Student: What makes a binder better against the large ribosomal subunit protein uL10 from Bacteria? The target's sequence is: MDRATKEARVDYLREALSSAESVILTGVSGLTVAEVSDLRGKLHEAGVNYKVVKNTLAKLAIRDGDMNVIADDFKGPTAIAWSDDPVAPAKILKNFQKDLEKFEIKAGFNAGNRLDLDQIKALADLPSLDELRSQLLGTIEGVTGKLLAQVNAPASNLVGVLQAKIDKDKEAA
The starting 70-residue minibinder is: MTEEEFIDYIAESVMKMTGFDEDSARMFIAAMLSEGFDNKNLARILKQLAEVAEDEDTRQRYLEKAKEYE

Predicted starting complex, target first:
Amino acid sequence: MDRATKEARVDYLREALSSAESVILTGVSGLTVAEVSDLRGKLHEAGVNYKVVKNTLAKLAIRDGDMNVIADDFKGPTAIAWSDDPVAPAKILKNFQKDLEKFEIKAGFNAGNRLDLDQIKALADLPSLDELRSQLLGTIEGVTGKLLAQVNAPASNLVGVLQAKIDKDKEAA
Amino acid sequence: MTEEEFIDYIAESVMKMTGFDEDSARMFIAAMLSEGFDNKNLARILKQLAEVAEDEDTRQRYLEKAKEYE
């Protein structure tokens, strides 16, 4: 791979990931073409991008930004899932791992924070924004936009809530 | 056949079957080969590709190639 091609790939990744609301790293080792095709189809249906990457180039793409906190998670054959939806990648990847236990979820990045596997699973259990809006409107008829604005809080609030829940669960164990 | 030649041999089919671009497909193939570049692994990969092939010509081509490695 020549220098111009490497620079173009790094530039692509830097631009794509800089605008992403959620990012999850997965392994691809041991997966068949049929399994990967199924996963990519499910991700595509939800508007989630999925790409196998060269780790050295991906690390260069994230080095100068907040996402550098996951640089050490680029070990072994790696794919990146990313989206503007804060929960969609986590939901689909967790559900795929449920059906295929060998599927590796390595780490995530959401709103400036690295997510470990427990945090990714907790994120996957949250309703989508559309589902939450629908549930609130259907359950609380006549509720104003003030409640919906709180539900639309930035993804950083979601990570904080998840960390508090995880810390609480560890104390009860 | 070298690892690069094998990757070249199946790359277009893998791109088509997965929807990956060329670089992603080639890296995925390298991951499939991570367990070893031996006749058993090559035959296994070719048979898997034949199972999901879009057309009969591609399926037969890969089944015949897999027999060379069995």

Tutor: Structures and binding effects here are all computed estimates, and only experiments could confirm them.

Student: The first variant carries V14->E, F20->Y, M32->R and V52->A. In the start, the binder's F20, in a loop, packs against the target's V36, R40, Y50 and V52. M32 on helix 2 touches V33, V52 on helix 3 touches A34, and V14 has no steady contact. What happens?

Tutor: Predicted binding is much weaker, so the start remains the best design so far. The model gives no dependable pose, so no new contacts can be read. One possible reason is that R32 brings a charge to greasy V33, but the four mutations can't be separated.

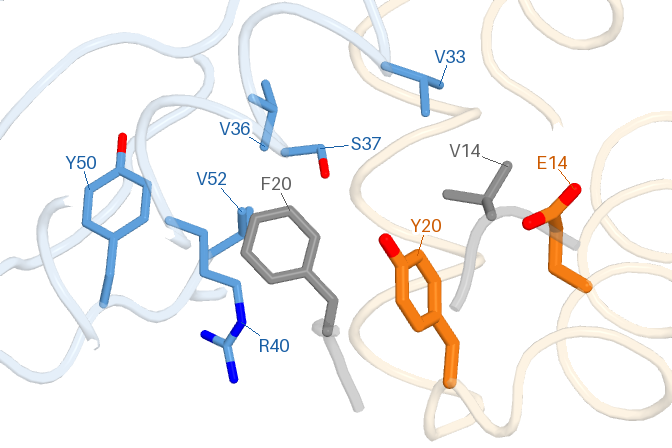
Binder mutations F20->Y and V14->E near target residues V33, V36, S37, R40, Y50 and V52, with the old side chains gray, the new ones orange and the target's blue. Here and below, any dashes link polar atoms that lie close in one sampled model; the text follows the consensus of the predictions, so the two can differ.

Student: Next, again on the start, come M17->H, G19->W and F20->L. M17, on helix 1, packs on the target's V33, and its backbone hydrogen-bonds to S37. G19's backbone does the same to R40. F20 has the contacts you just heard.

Tutor: This variant is far less likely to bind, by the model, and the start stays in front. Its placement is too uncertain to show what replaces those contacts. Leucine has no aromatic ring to offer Y50 and its neighbors, which may contribute.

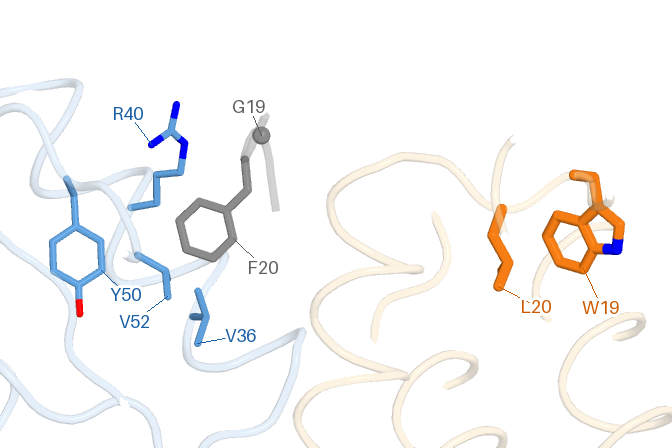
Binder mutations F20->L and G19->W near target residues V36, R40, Y50 and V52.

Student: And V14->L, F28->K, A31->G and Q48->A on the start? F28, on helix 2, packs on the target's L31, V33 and V36. A31 on the same helix touches P77, and Q48 on helix 3 touches T32.

Tutor: Together they are expected to hurt badly, and the best design so far doesn't change. No reliable interface is modelled. K28 would put a positive charge among greasy side chains, a plausible part of the trouble.

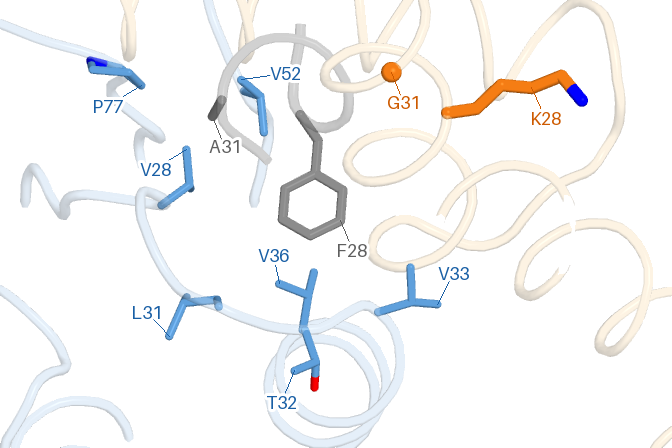
Binder mutations F28->K and A31->G near target residues V28, L31, T32, V33, V36, V52 and P77.

Student: The fourth variant has M17->F, S24->V, M27->N and F28->L. On helix 2, S24's side chain hydrogen-bonds to the backbone of the target's V52 and packs on that residue, while M27 packs on V52, V53 and K54. M17 and F28 have their earlier contacts.

Tutor: The model predicts a large loss of binding, leaving the start as the reference. It can't settle on a pose. Valine's side chain can't form S24's hydrogen bond, which may matter, though three other mutations came with it.

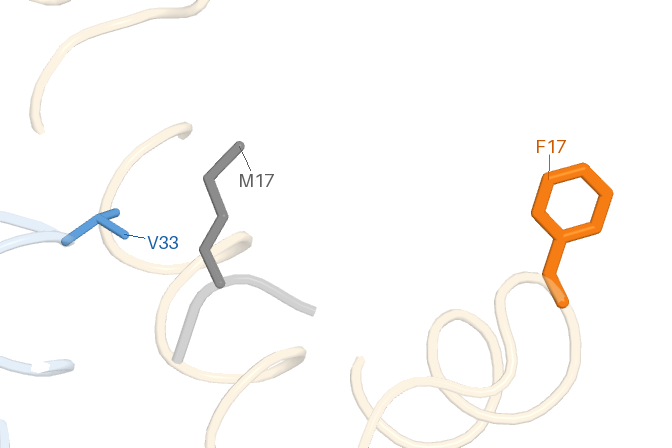
Binder mutation M17->F near target residue V33.

Student: Now K16->G, F20->L, A30->M and M32->V on the start. K16 and A30 have no steady target contact; F20 packs on V36, R40, Y50 and V52, and M32 on V33.

Tutor: Predicted binding drops a long way, and the start is kept. Where the new side chains would sit is unclear. Glycine is flexible and tends to loosen helices, so G16 could be harmful without touching the target. That is only an inference.

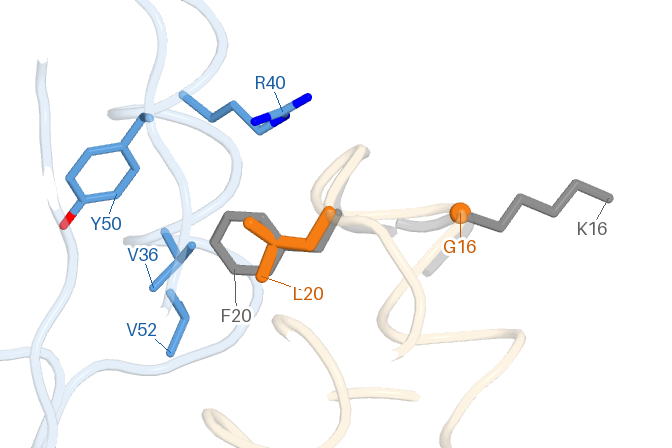
Binder mutations F20->L and K16->G near target residues V36, R40, Y50 and V52.

Student: What about D21->E, D23->E, S24->L and F28->M? D21, in the loop, forms a salt bridge with the target's K51. D23, at helix 2, packs on R9 and forms a salt bridge with it. S24 bonds to V52's backbone, and F28 sits on L31, V33 and V36.

Tutor: This set is predicted to weaken binding severely; the start still leads. The modelled complex isn't trustworthy enough to list contacts. Both glutamates keep the negative charge, so the likelier suspects are L24, which can't hydrogen-bond, and M28, which has no ring.

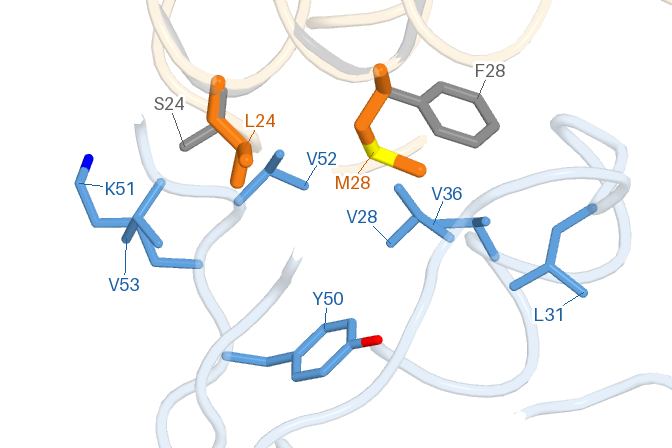
Binder mutations F28->M and S24->L near target residues V28, L31, V36, Y50, K51, V52 and V53.

Student: Then F20->M, F28->Y, M32->F and V52->L, also on the start. The old residues touch V36, R40, Y50 and V52 (F20); L31, V33 and V36 (F28); V33 (M32); and A34 (V52).

Tutor: By the model, binding suffers heavily, so nothing is carried forward. No firm pose emerges. Four greasy contacts change at once, and the added bulk of F32 and L52 may fit poorly, but the predictions can't single out a culprit.

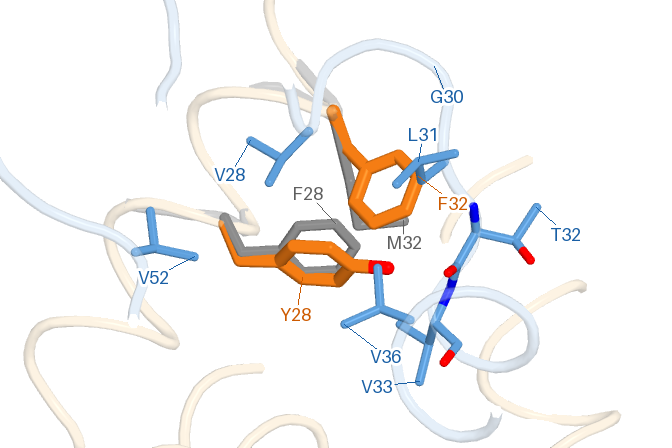
Binder mutations F28->Y and M32->F near target residues V28, G30, L31, T32, V33, V36 and V52.

Student: The eighth variant makes S24->D, M27->D and F28->Y on the start. S24 bonds to and packs on V52, M27 packs on V52, V53 and K54, and F28 on L31, V33 and V36.

Tutor: It is much less likely to bind, by the model, and the start remains ahead. Yet its contacts look rich. D24 forms a salt bridge with K51 and D27 with K54, while Y28 hydrogen-bonds to the backbone of L31, T32 and V33. Q48 also gains a bond to V33's backbone. The contacts don't explain the loss.

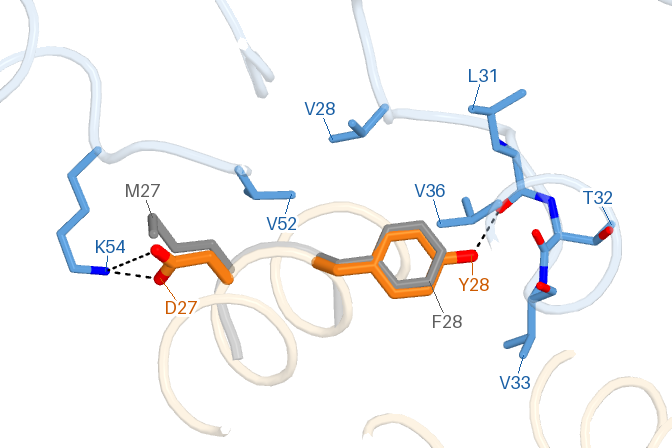
Binder mutations F28->Y and M27->D near target residues V28, L31, T32, V33, V36, V52 and K54.

Student: Still on the start: D23->E, M27->N and M32->Q. D23 pairs with R9, M27 packs on V52, V53 and K54, and M32 packs on V33.

Tutor: Predicted binding is far stronger, and this variant becomes the best design so far. E23 keeps R9 and adds a salt bridge with K51, perhaps because glutamate is longer. The side chains of N27 and Q32 hydrogen-bond to the backbone of V52 and V28. T18 now packs on S37, and Q48 packs on V33 and bonds to its backbone. Which mutation matters most is unknown.

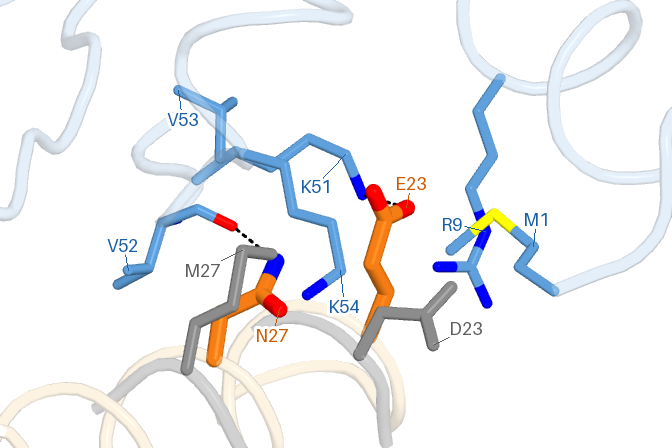
Binder mutations M27->N and D23->E near target residues M1, R9, K51, V52, V53 and K54.

Student: On that new best, take V14->L, V52->A, E54->D and Y62->F. Only V52 has a steady contact, with the target's A34.

Tutor: The model expects a large loss, so the previous variant's sequence stands. It offers no confident arrangement of the complex. Since three of the four positions don't touch the target, the contacts give no clear reason.

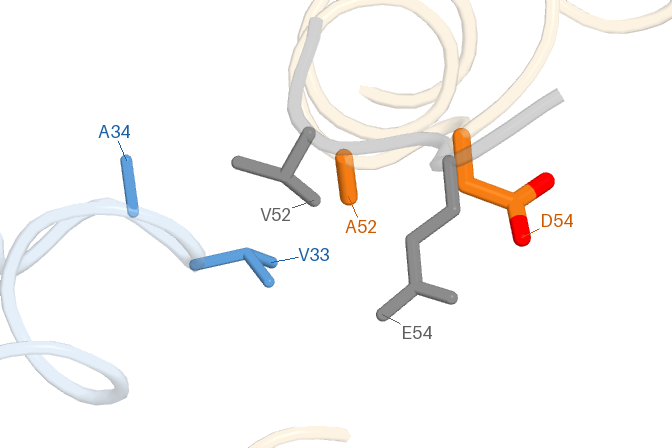
Binder mutations V52->A and E54->D near target residues V33 and A34.

Student: Next are Y9->L, I10->T, L49->Y and V52->A. Y9 and I10, on helix 1, have no steady contact. On helix 3, L49 packs on V33 and V52 on A34.

Tutor: This is expected to help, clearly though less dramatically than the last gain, and it is the new best design so far. Y49 still packs on V33, while A52 only grazes it. Elsewhere F28 reaches V28, and E35's side chain hydrogen-bonds to G30's backbone, though Q32 loses its bond to V28. Tyrosine's larger aromatic surface may suit V33, but the mutations aren't isolated.

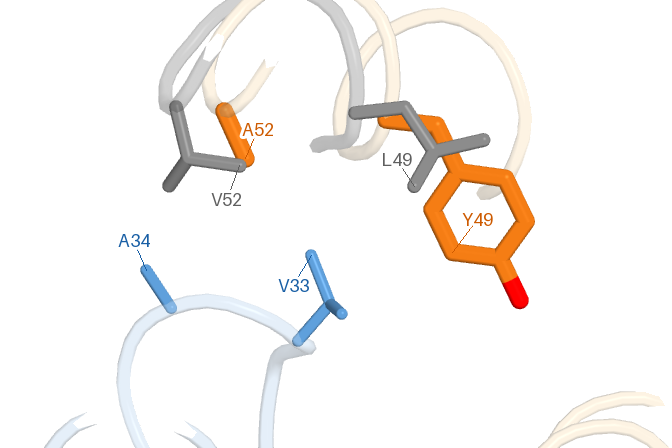
Binder mutations V52->A and L49->Y near target residues V33 and A34.

Student: Building on that: M17->E, E23->Q, A31->L and Y49->H. M17 packs on V33 and its backbone bonds to S37; E23 pairs with R9 and K51; A31 touches P77; Y49 touches V33.

Tutor: Predicted binding is far weaker, and the best design is unchanged. The pose is unreliable. Q23 has no charge to pair with R9 and K51, and E17 sets one beside greasy V33; either could contribute.

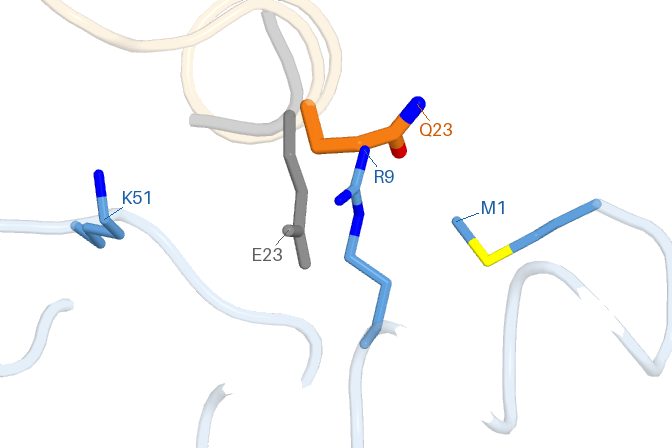
Binder mutation E23->Q near target residues M1, R9 and K51.

Student: What of F20->M, E23->R, N27->I and Q32->Y? F20 packs on V36, R40, Y50 and V52. E23 pairs with R9 and K51, N27 bonds to V52's backbone, and Q32 only skims L31, T32 and V33.

Tutor: They are predicted to weaken binding greatly, so none is kept. No interface can be read with confidence. R23 would set a positive charge against two others, and that repulsion is a reasonable suspect.

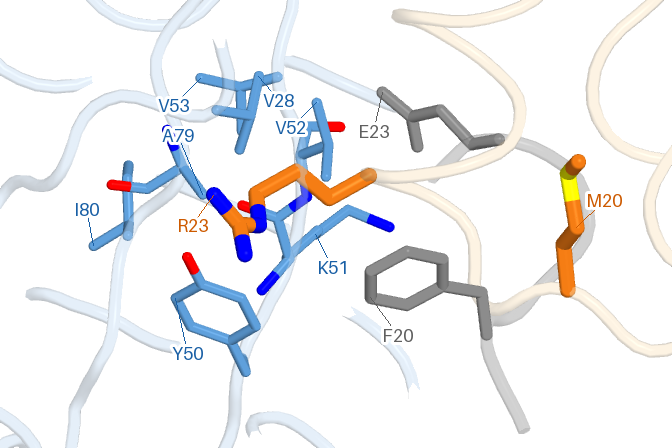
Binder mutations F20->M and E23->R near target residues V28, Y50, K51, V52, V53, A79 and I80.

Student: And M17->E, D21->Y, E23->Y and F28->N? M17 touches V33 and S37, D21 pairs with K51, E23 with R9 and K51, and F28 packs on V28, L31, V33 and V36.

Tutor: The model sees a steep fall in binding, and the best design so far holds. Again, the pose can't be trusted. Two negative charges facing R9 and K51 are gone, and polar N28 replaces a greasy ring, so several losses may add up.

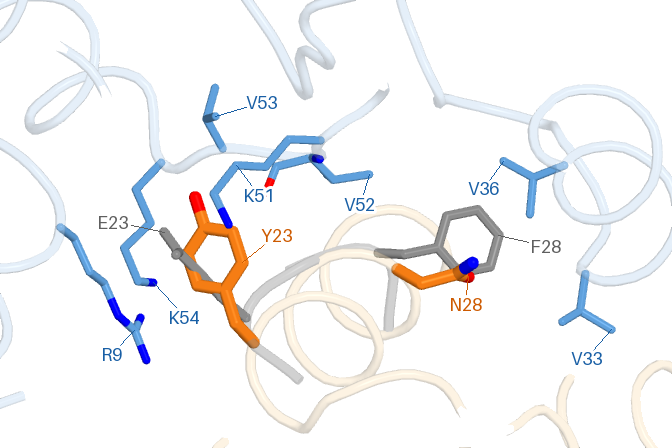
Binder mutations E23->Y and F28->N near target residues R9, V33, V36, K51, V52, V53 and K54.

Student: Now M17->H, F20->I and E23->V, at three positions whose contacts we know: V33 and S37; V36, R40, Y50 and V52; and R9 and K51.

Tutor: This variant is far less likely to bind, by the model, and is set aside. Its contacts are undefined. V23 can't form salt bridges, which may be one cause among three.

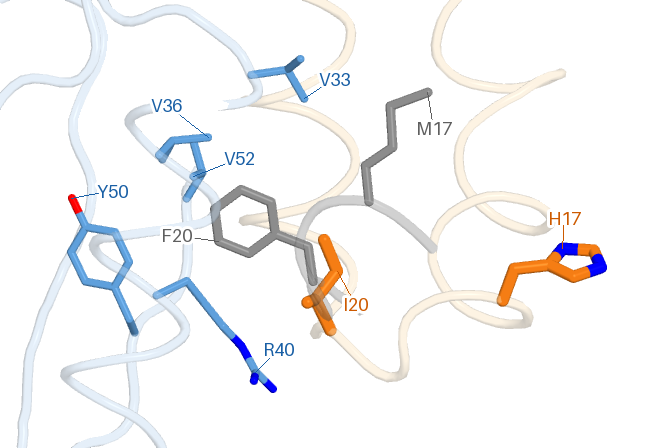
Binder mutations F20->I and M17->H near target residues V33, V36, R40, Y50 and V52.

Student: Last, E23->D, S24->Y and A31->V. E23 pairs with R9 and K51, S24 bonds to V52's backbone, and A31 packs on P77.

Tutor: Binding is predicted to be much weaker, even though D23 keeps both salt bridges. Y24 packs on Y50, K51 and V52 but loses serine's hydrogen bond, and V31 touches V28 and P77. F20 loses Y50, and F28 loses V28 and L31. The bulkier side chains may disturb that packing.

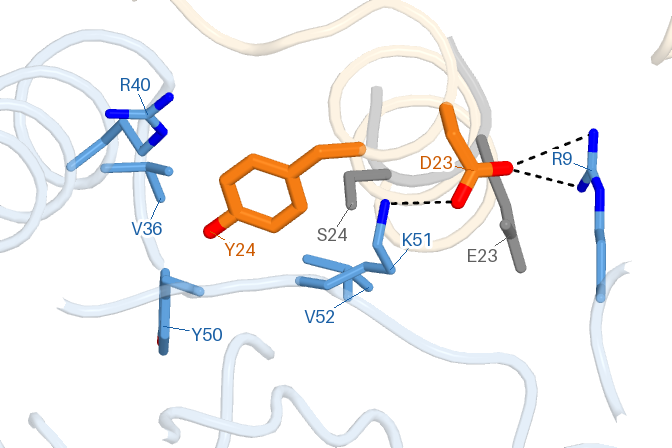
Binder mutations S24->Y and E23->D near target residues R9, V36, R40, Y50, K51 and V52.

Tutor: The best design overall is therefore the one with Y9->L, I10->T, D23->E, M27->N, M32->Q, L49->Y and V52->A, predicted to bind far more strongly than the start: MTEEEFIDLTAESVMKMTGFDEESARNFIAAQLSEGFDNKNLARILKQYAEAAEDEDTRQRYLEKAKEYE

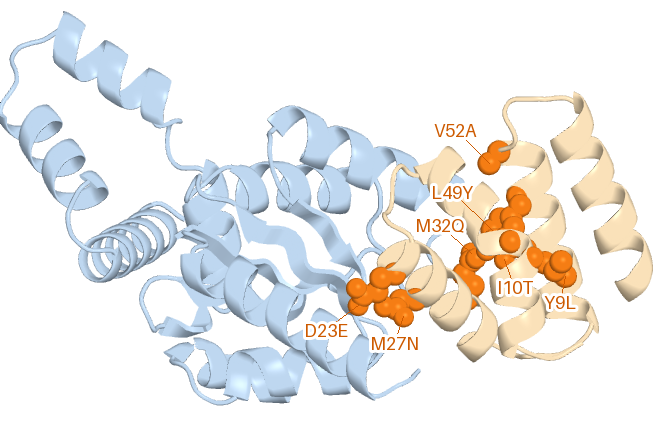
The whole final complex, with the target pale blue, the binder pale orange and the side chains that differ from the start as orange spheres.

Student: So what does this target want from a binder?

Tutor: The predictions favor a greasy center with charged and polar edges. F20 and F28 cover the target's V36 and its neighbors, and every replacement tried at either, even tyrosine, came in a losing set. M17 and small A31 also never changed without a loss. At 49, tyrosine sits well on V33.

Around that center, D21 and E23 face K51 and R9, so negative charge is favored there; neutral or positive replacements at 23 all came in losing sets. S24 and N27 suit V52's backbone, as Q48 does V33's. Avoid bulk or lost hydrogen bonding at 24, and charge in the greasy center. Keep some doubt, though: mutations always came in groups, N27 and A52 appear in both winning and losing sets, and the eighth variant shows that plentiful contacts don't guarantee stronger predicted binding.